Nanobody variants against YhjD

Target sequence (YhjD, possibly one domain of the protein): MTRLSRIQLQMMEQAIFLPMVISILNRDLAHLKEHQPFKLNEPYIQLVTFTLKEAQKELYQLKQDLRKEKMKVQQIEHDEGFTTYLFVMDGYEEKHKYFNPRIRHRVEELLTYYFLHQEK

Starting nanobody sequence: QVQLQESGGGLVQPGGSLRLSCAASGSGFSGMSAGWYRQDPGKGRELVALIGSNGSTDYAGSVKGRFTISRDNAKNTVYLEMSSLKPEDTAVYYCNAELYASPRYLETFWGQGTQVTVSS

Predicted structure:
């Protein structure tokens, strides 16, 4: 059970997932540029590059909003099944335990969102 | 705008099997991730199984090898096949679906639940 609002909870969760999406995109971009595994590689390189820029822009704005709301997320435990985060907000903190595959599923769905919703 | 309705719960003996169904009405279900959760009275909801919009699956350790999650997007339905049922599986089972509406807004939908009781 949480005392955070739905919006606050989603901001805290995005502070977890968005850096993971960015890390994946950076690795995939490097792989695409180095190995060029497709017949026509430039459209994929452009897709990943644009997606990375959009995710980085969102993370920058998220970090500003978190600072303004005095909110912070910190990983405090991790094992094969679960990862526990401390959600800190202005003199209040909550522990949130996540099933690791749920984190992976959320990151996959977020990445899918970015690929399908391109902005210029 | 997705509505979820569970069915298939009931009373079974230990070692028995049940198939839960979650029928989705509305639009966009095929692009959503889904899952099954369960809850004992007075406790929080426990994740049981996940299925991504891409069909990838994961299970809680307590049900792995005994439960199978699947989806049929043509019928807008998610299933939970439960076998080798134990008294510990007794709970109200809830269907869940999720979709990113924006980078920061994860839309979440829940059914009203179906009771599973495993007892001699």
């Amino acid at each position: 059970m949480t005392r955070l609002s739905r919006i606050q909870l989603q901001m805290m969760e995005q502070a977890i997932f968005l850096p993971m999406v960015i890390s994946i995109l950076n690795r995939d971009l490097a792989h695409l540029k180095e190995h060029q595994p497709f017949k026509l590689n430039e459209p994929y390189i452009q897709l990943v590059t644009f997606t990375l820029k959009e995710a980085q822009k969102e993370l920058y704005q998220l970090k500003q909003d978190l600072r303004k709301e005095k909110m912070k997320v910190q990983q405090i435990e991790h094992d094969e099944g679960f990862t526990t985060y401390l959600f800190v907000m202005d003199g209040y903190e909550e522990k949130h335990k996540y099933f690791n595959p749920r984190i992976r599923h959320r990151v996959e769905e977020l990445l899918t969102y970015y690929f399908l919703h391109q902005e210029k | 705008q997705v509505q979820l309705q569970e069915s298939g719960g009931g009373l079974v003996q230990p070692g028995g099997s049940l198939r839960l169904s979650c029928a989705a009405s509305g639009s966009g279900f095929s692009g959503m991730s889904a899952g099954w959760y369960r809850q004992d009275p007075g406790k929080g909801r426990e994740l049981v199984a996940l299925i991504g919009s891409n069909g990838s699956t994961d299970y809680a350790g307590s049900v792995k090898g005994r439960f199978t999650i699947s989806r049929d997007n043509a019928k807008n339905t998610v299933y939970l096949e439960m076998s080798s049922l134990k008294p510990e599986d007794t709970a109200v089972y809830y269907c869940n679906a999720e979709l990113y509406a924006s980078p920061r807004y994860l839309e979440t939908f829940w059914g009203q639940g179906t009771q599973v009781t495993v007892s001699s």

The site was mostly helical. It included the target's Arg6, Gln10 and Gln14, a patch around Glu58 and Asp65, and a charged stretch from the strand residue Phe99 to Tyr114. Residues are numbered sequentially along each chain, not by an antibody scheme. All structures and effects here were predicted, and none was measured. Each variant was built on and compared with the reference, the best design up to that point.

The first variant combined S33R and E107Y. The binder's Ser33, in CDR1, lay against the target's Glu109, and its Glu107, in CDR3, grazed Arg6. The pair was predicted to be strongly unfavorable. Arg33 formed a salt bridge with Glu109, but Tyr107 found no lasting partner, and the backbone hydrogen bonds from the binder's Ser53 to Glu109 and Leu106 to Gln10 disappeared. The new bridge may have come at the cost of the surrounding fit, though neither edit could be blamed alone.

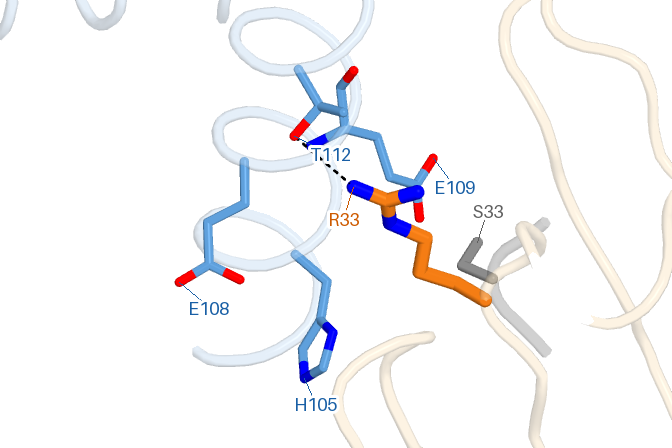
S33R near the target's His105, Glu108, Glu109 and Thr112, with the old side chain gray, the new one orange and target residues blue. Each close-up shows one of several predicted models, with close polar atoms joined by dashes; the text counts only contacts that most of the models share.

S56R changed a CDR2 serine that only brushed the target's His105 and Glu108. In this variant, the predicted interaction was strengthened. Arg56 rested against both residues and formed a salt bridge with Glu108, probably because its long, positive side chain spanned a gap that serine left open. The variant became the reference.

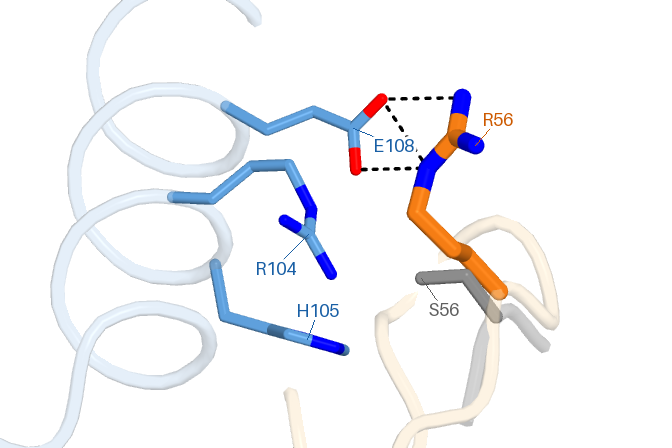
S56R with the target's Arg104, His105 and Glu108.

Y100L replaced a CDR3 tyrosine that hydrogen-bonded to the target's Gln14 and lay against Glu109, Leu110 and Tyr113. With this edit, the binder was expected to bind much more loosely. Leucine still met Glu109 and Leu110 but lost Gln14 and Tyr113, and the binder's Ser53 lost its hydrogen bonds to Glu109. An aliphatic side chain apparently could not replace the ring's reach and polar tip.

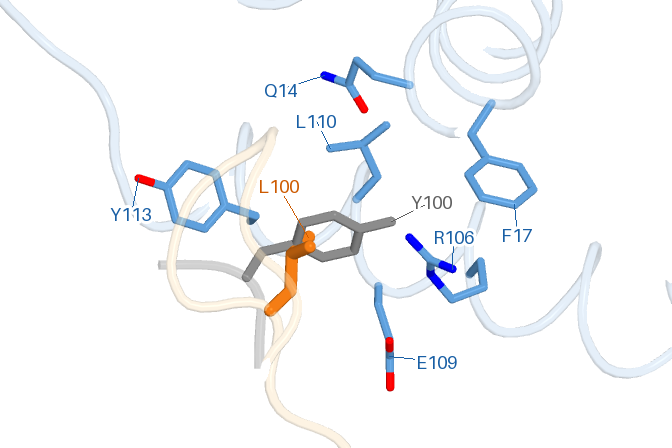
Y100L among the target's Gln14, Glu109, Leu110 and Tyr113.

A101V and P103R were made together in CDR3. Ala101 hardly reached the target's Tyr113, while Pro103 sat against Glu58, Tyr113 and Tyr114 and hydrogen-bonded to Gln14 through its backbone. The computed net effect was negligible, and the reference stayed. Val101 remained peripheral. Arg103 kept the Gln14 bond and gave up Glu58, but added hydrogen bonds to Tyr114 and the His117 backbone and touched Glu119. These gains and losses may have cancelled.

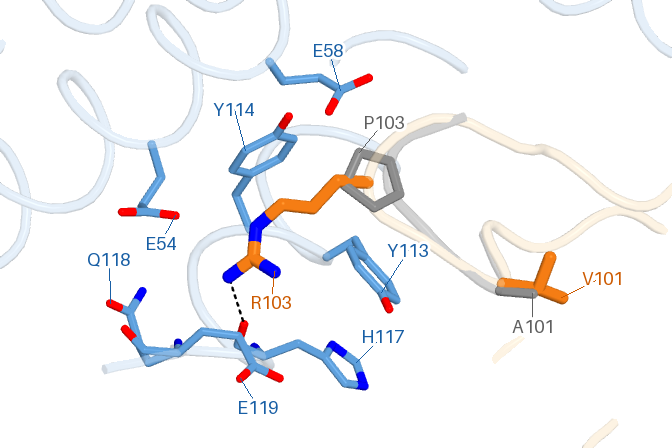
P103R and A101V, with the target's Glu58, Tyr113, Tyr114, His117 and Glu119.

R104E reversed the charge of a CDR3 arginine that formed salt bridges with the target's Glu58 and Asp65 and leaned on Leu62. The modelled interaction was greatly weakened, and the binder could no longer be placed reliably. Facing this acidic patch, glutamate probably turned attraction into repulsion.

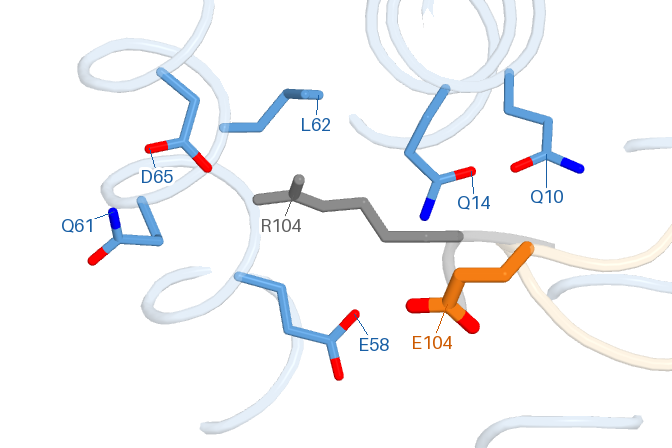
R104E with the target's Glu58, Gln61, Leu62 and Asp65.

The next variant paired D58E with Y100I. The binder's Asp58, in CDR2, touched the target's Pro101, hydrogen-bonded to His105 and formed a salt bridge with Arg104; Tyr100 met Gln14, Glu109, Leu110 and Tyr113. Predicted binding became much looser. Glu58 kept the bridge but lost His105, and Ile100 kept the packing but not the Gln14 bond. The binder's Glu98 also lost its bridge to Arg106. The missing hydrogen bonds were plausible causes, although the edits' shares could not be separated.

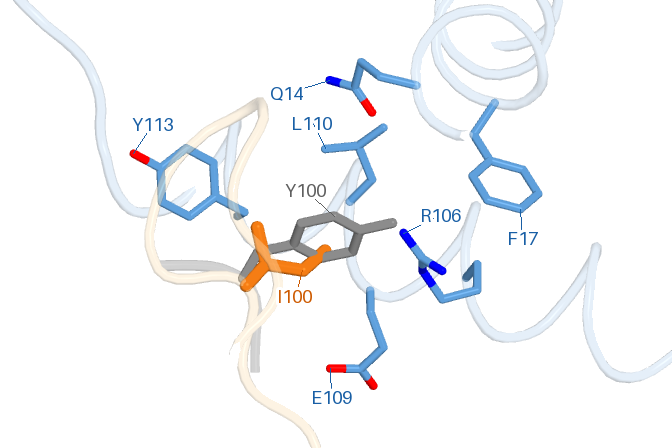
Y100I among the target's Gln14, Glu109, Leu110 and Tyr113.

G31K and Y100G changed a CDR1 glycine at the fringe of the target's Glu109 and removed the ring lying between Gln14 and Tyr113. The combination was predicted to be highly unfavorable, and it gave no dependable bound structure. Losing the tyrosine side chain was the likelier cause, given Y100L, but Lys31 may have contributed.

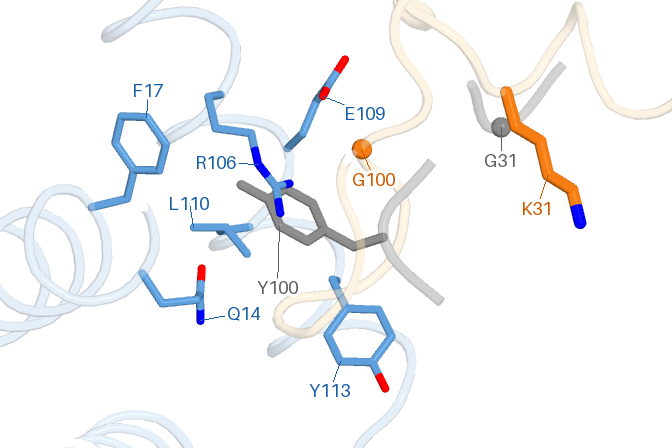
Y100G and G31K, with the target's Gln14, Glu109, Leu110 and Tyr113.

L50V shortened a CDR2 leucine that rested on the target's Arg102 and His105. The predicted interaction was preserved, and the reference was kept. Valine held His105 but no longer reached Arg102, suggesting that this packing was dispensable with a smaller hydrophobic residue in place.

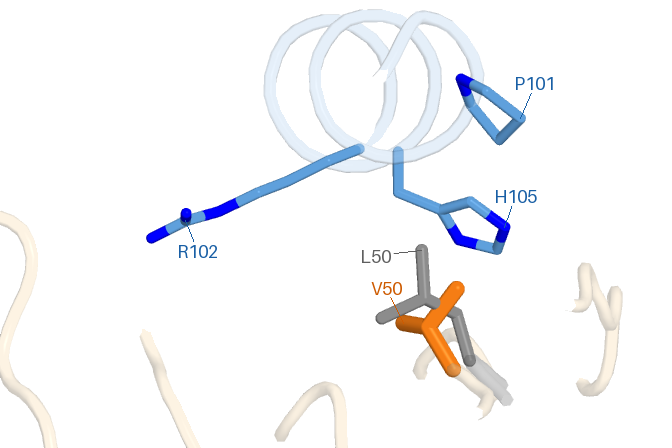
L50V with the target's Pro101, Arg102 and His105.

S33A and A101V came next, at the serine against the target's Glu109 and the alanine on the edge of Tyr113. With both in place, the binder was expected to bind more tightly. Each new residue touched what the old one had, and the binder's Tyr100 gained packing against Gln14. A subtle settling of the loops might explain the gain, but the contacts did not show which edit mattered. Both were carried forward.

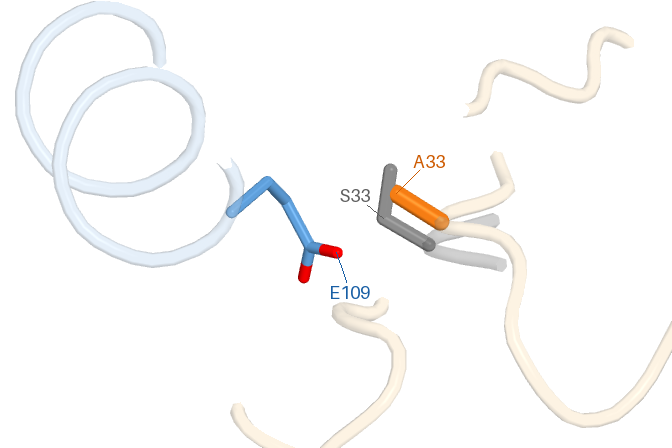
S33A beside the target's Glu109.

Y100S put a small polar residue in place of the tyrosine, which now both bonded to and lay against the target's Gln14, besides meeting Glu109, Leu110 and Tyr113. The prediction was sharply unfavorable. Serine kept only Tyr113. A hydroxyl evidently did little without the ring to carry it to Gln14 and fill the space along the helix.

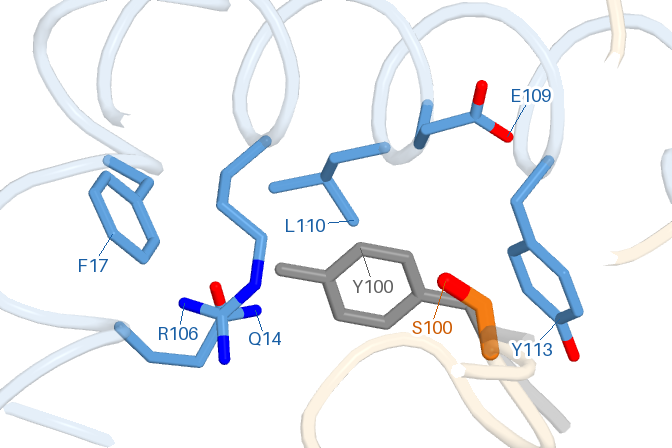
Y100S among the target's Gln14, Glu109, Leu110 and Tyr113.

T108S trimmed a CDR3 threonine in marginal contact with the target's Arg6. The modelled interaction was essentially unchanged, so the edit was not kept. Serine was equally marginal, and the lost methyl group had presumably done little at the interface.

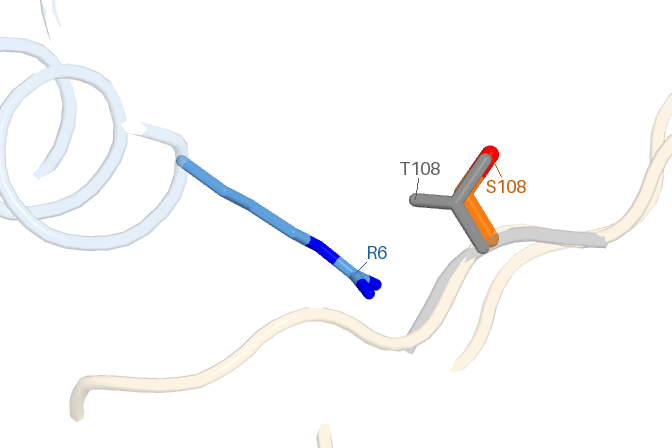
T108S near the target's Arg6.

G31P altered the CDR1 glycine that skimmed the target's Glu109. The binder was predicted to bind about as before, and the reference stood. Proline made the same faint contact, so the loop seemed to tolerate a stiffer backbone without profiting from it.

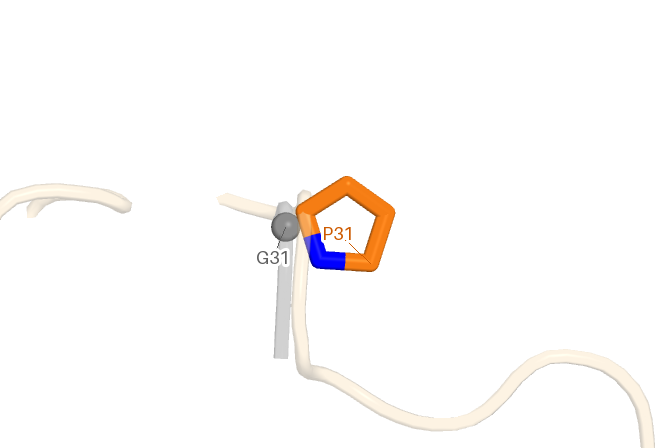
G31P, with no target residue near enough to be drawn.

N54L and Y59V were both in CDR2, where Asn54 hydrogen-bonded to the target's Glu108 and Tyr59 just reached Phe99. The pair was predicted to be favorable. Leu54 gave up the hydrogen bond and only grazed Glu109 and Thr112, while Val59 stayed peripheral. The binder's framework Tyr37 regained a hydrogen bond to Arg102 seen in the starting design. That may have helped, but the edited residues' own contacts did not explain the gain. This variant became the reference.

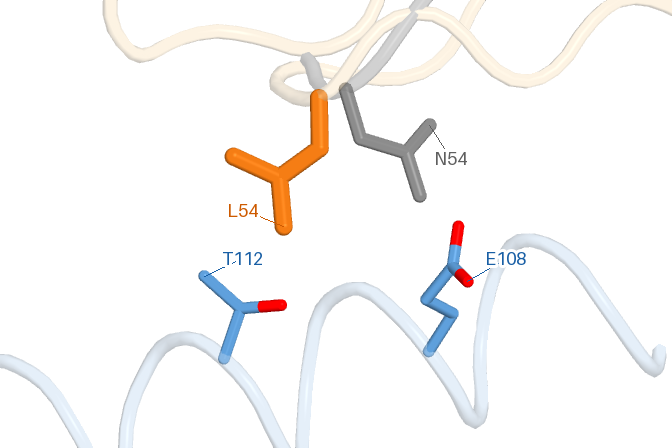
N54L with the target's Glu108 and Thr112.

L50N and P103L changed the leucine on the target's Arg102 and His105 and the proline against Gln14, Glu58, Tyr113 and Tyr114. The computed interaction was much weaker. Leu103 kept proline's contacts, whereas Asn50 retained only His105. The binder's Tyr37 lost its bond to Arg102, and its Arg56 packing and Asp58 hydrogen bond with His105 went too. New bonds from Glu98 to His105 and Tyr100 to Arg106 apparently did not compensate.

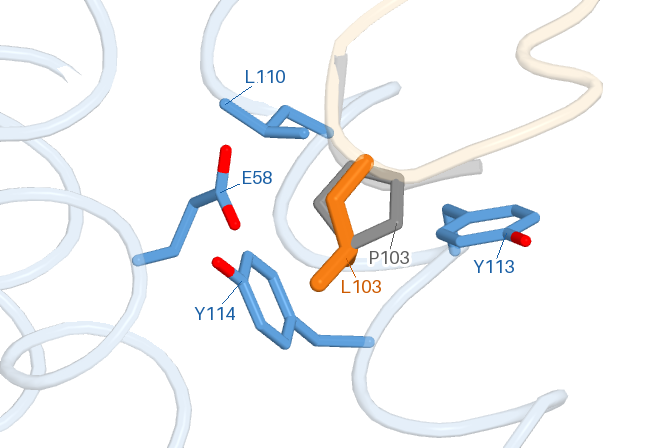
P103L with the target's Glu58, Leu110, Tyr113 and Tyr114.

R56S was combined with Y105W. The binder's Arg56 bridged to the target's Glu108 and lay along His105 and the like-charged Arg104; its Tyr105, in CDR3, rested on Arg6 and Gln10. Expected binding stayed about the same, and neither edit was kept. Ser56 hydrogen-bonded to Glu108, Trp105 met Ile7 and Gln10, and the binder's Glu107 gained a salt bridge with Arg6. These contacts may have offset the loss of the arginine that had helped earlier.

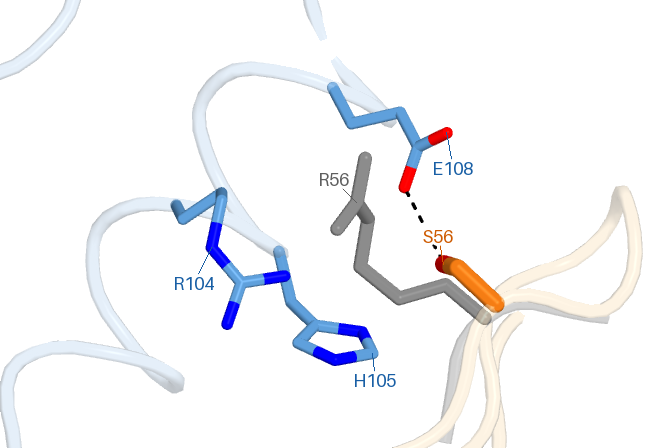
R56S with the target's Arg104, His105 and Glu108.

L50N was also made alone, again replacing the leucine against the target's Arg102 and His105. It was predicted to be unfavorable, though less so than with P103L. The same surrounding contacts were lost and gained as in that pair, which tied the rearrangement to Asn50. Since valine had also lost Arg102 without a penalty, the polar amide was the likelier problem. The pair's larger drop suggested an added cost from Leu103, perhaps through lost loop rigidity.

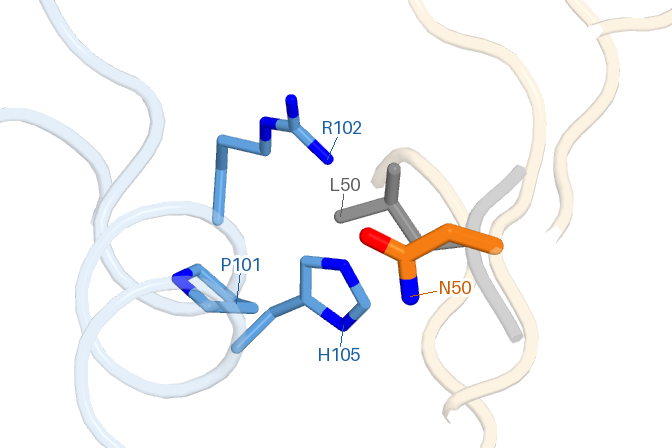
L50N with the target's Pro101, Arg102 and His105.

The best design carried S33A, N54L, S56R, Y59V and A101V. It was predicted to bind far better than the starting nanobody, with a confidently modelled interface.

Final sequence: QVQLQESGGGLVQPGGSLRLSCAASGSGFSGMAAGWYRQDPGKGRELVALIGSLGRTDVAGSVKGRFTISRDNAKNTVYLEMSSLKPEDTAVYYCNAELYVSPRYLETFWGQGTQVTVSS

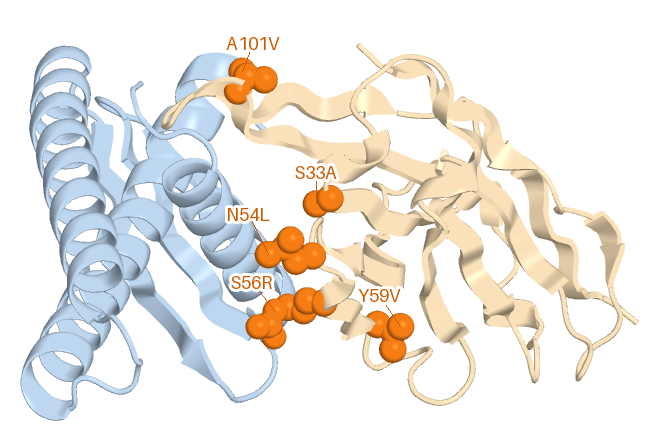
The final complex, with the target pale blue, the binder pale orange and the side chains that differ from the start as orange spheres.

Overall, the predictions favored a binder anchored by CDR3. Position 100 needed tyrosine, with its ring against the target's Glu109, Leu110 and Tyr113 and a hydrogen bond to Gln14. Position 104 favored a positive side chain facing Glu58 and Asp65. In CDR2, the predictions favored a hydrophobic residue at 50 beside His105 and a long basic one at 56 reaching Glu108, although serine there sufficed alongside Trp105. The binder's Tyr37, Ser53, Glu98 and Leu106 supplied further polar contacts in the best design but were never varied.

The predictions argued against smaller or aliphatic residues at 100, an acid at 104 and asparagine at 50. On less direct evidence, they favored a small residue at 33, aspartate at 58 and proline over leucine at 103. Peripheral positions 31 and 108 tolerated proline and serine, respectively, and extra salt bridges were doubtful bargains when neighboring hydrogen bonds were lost.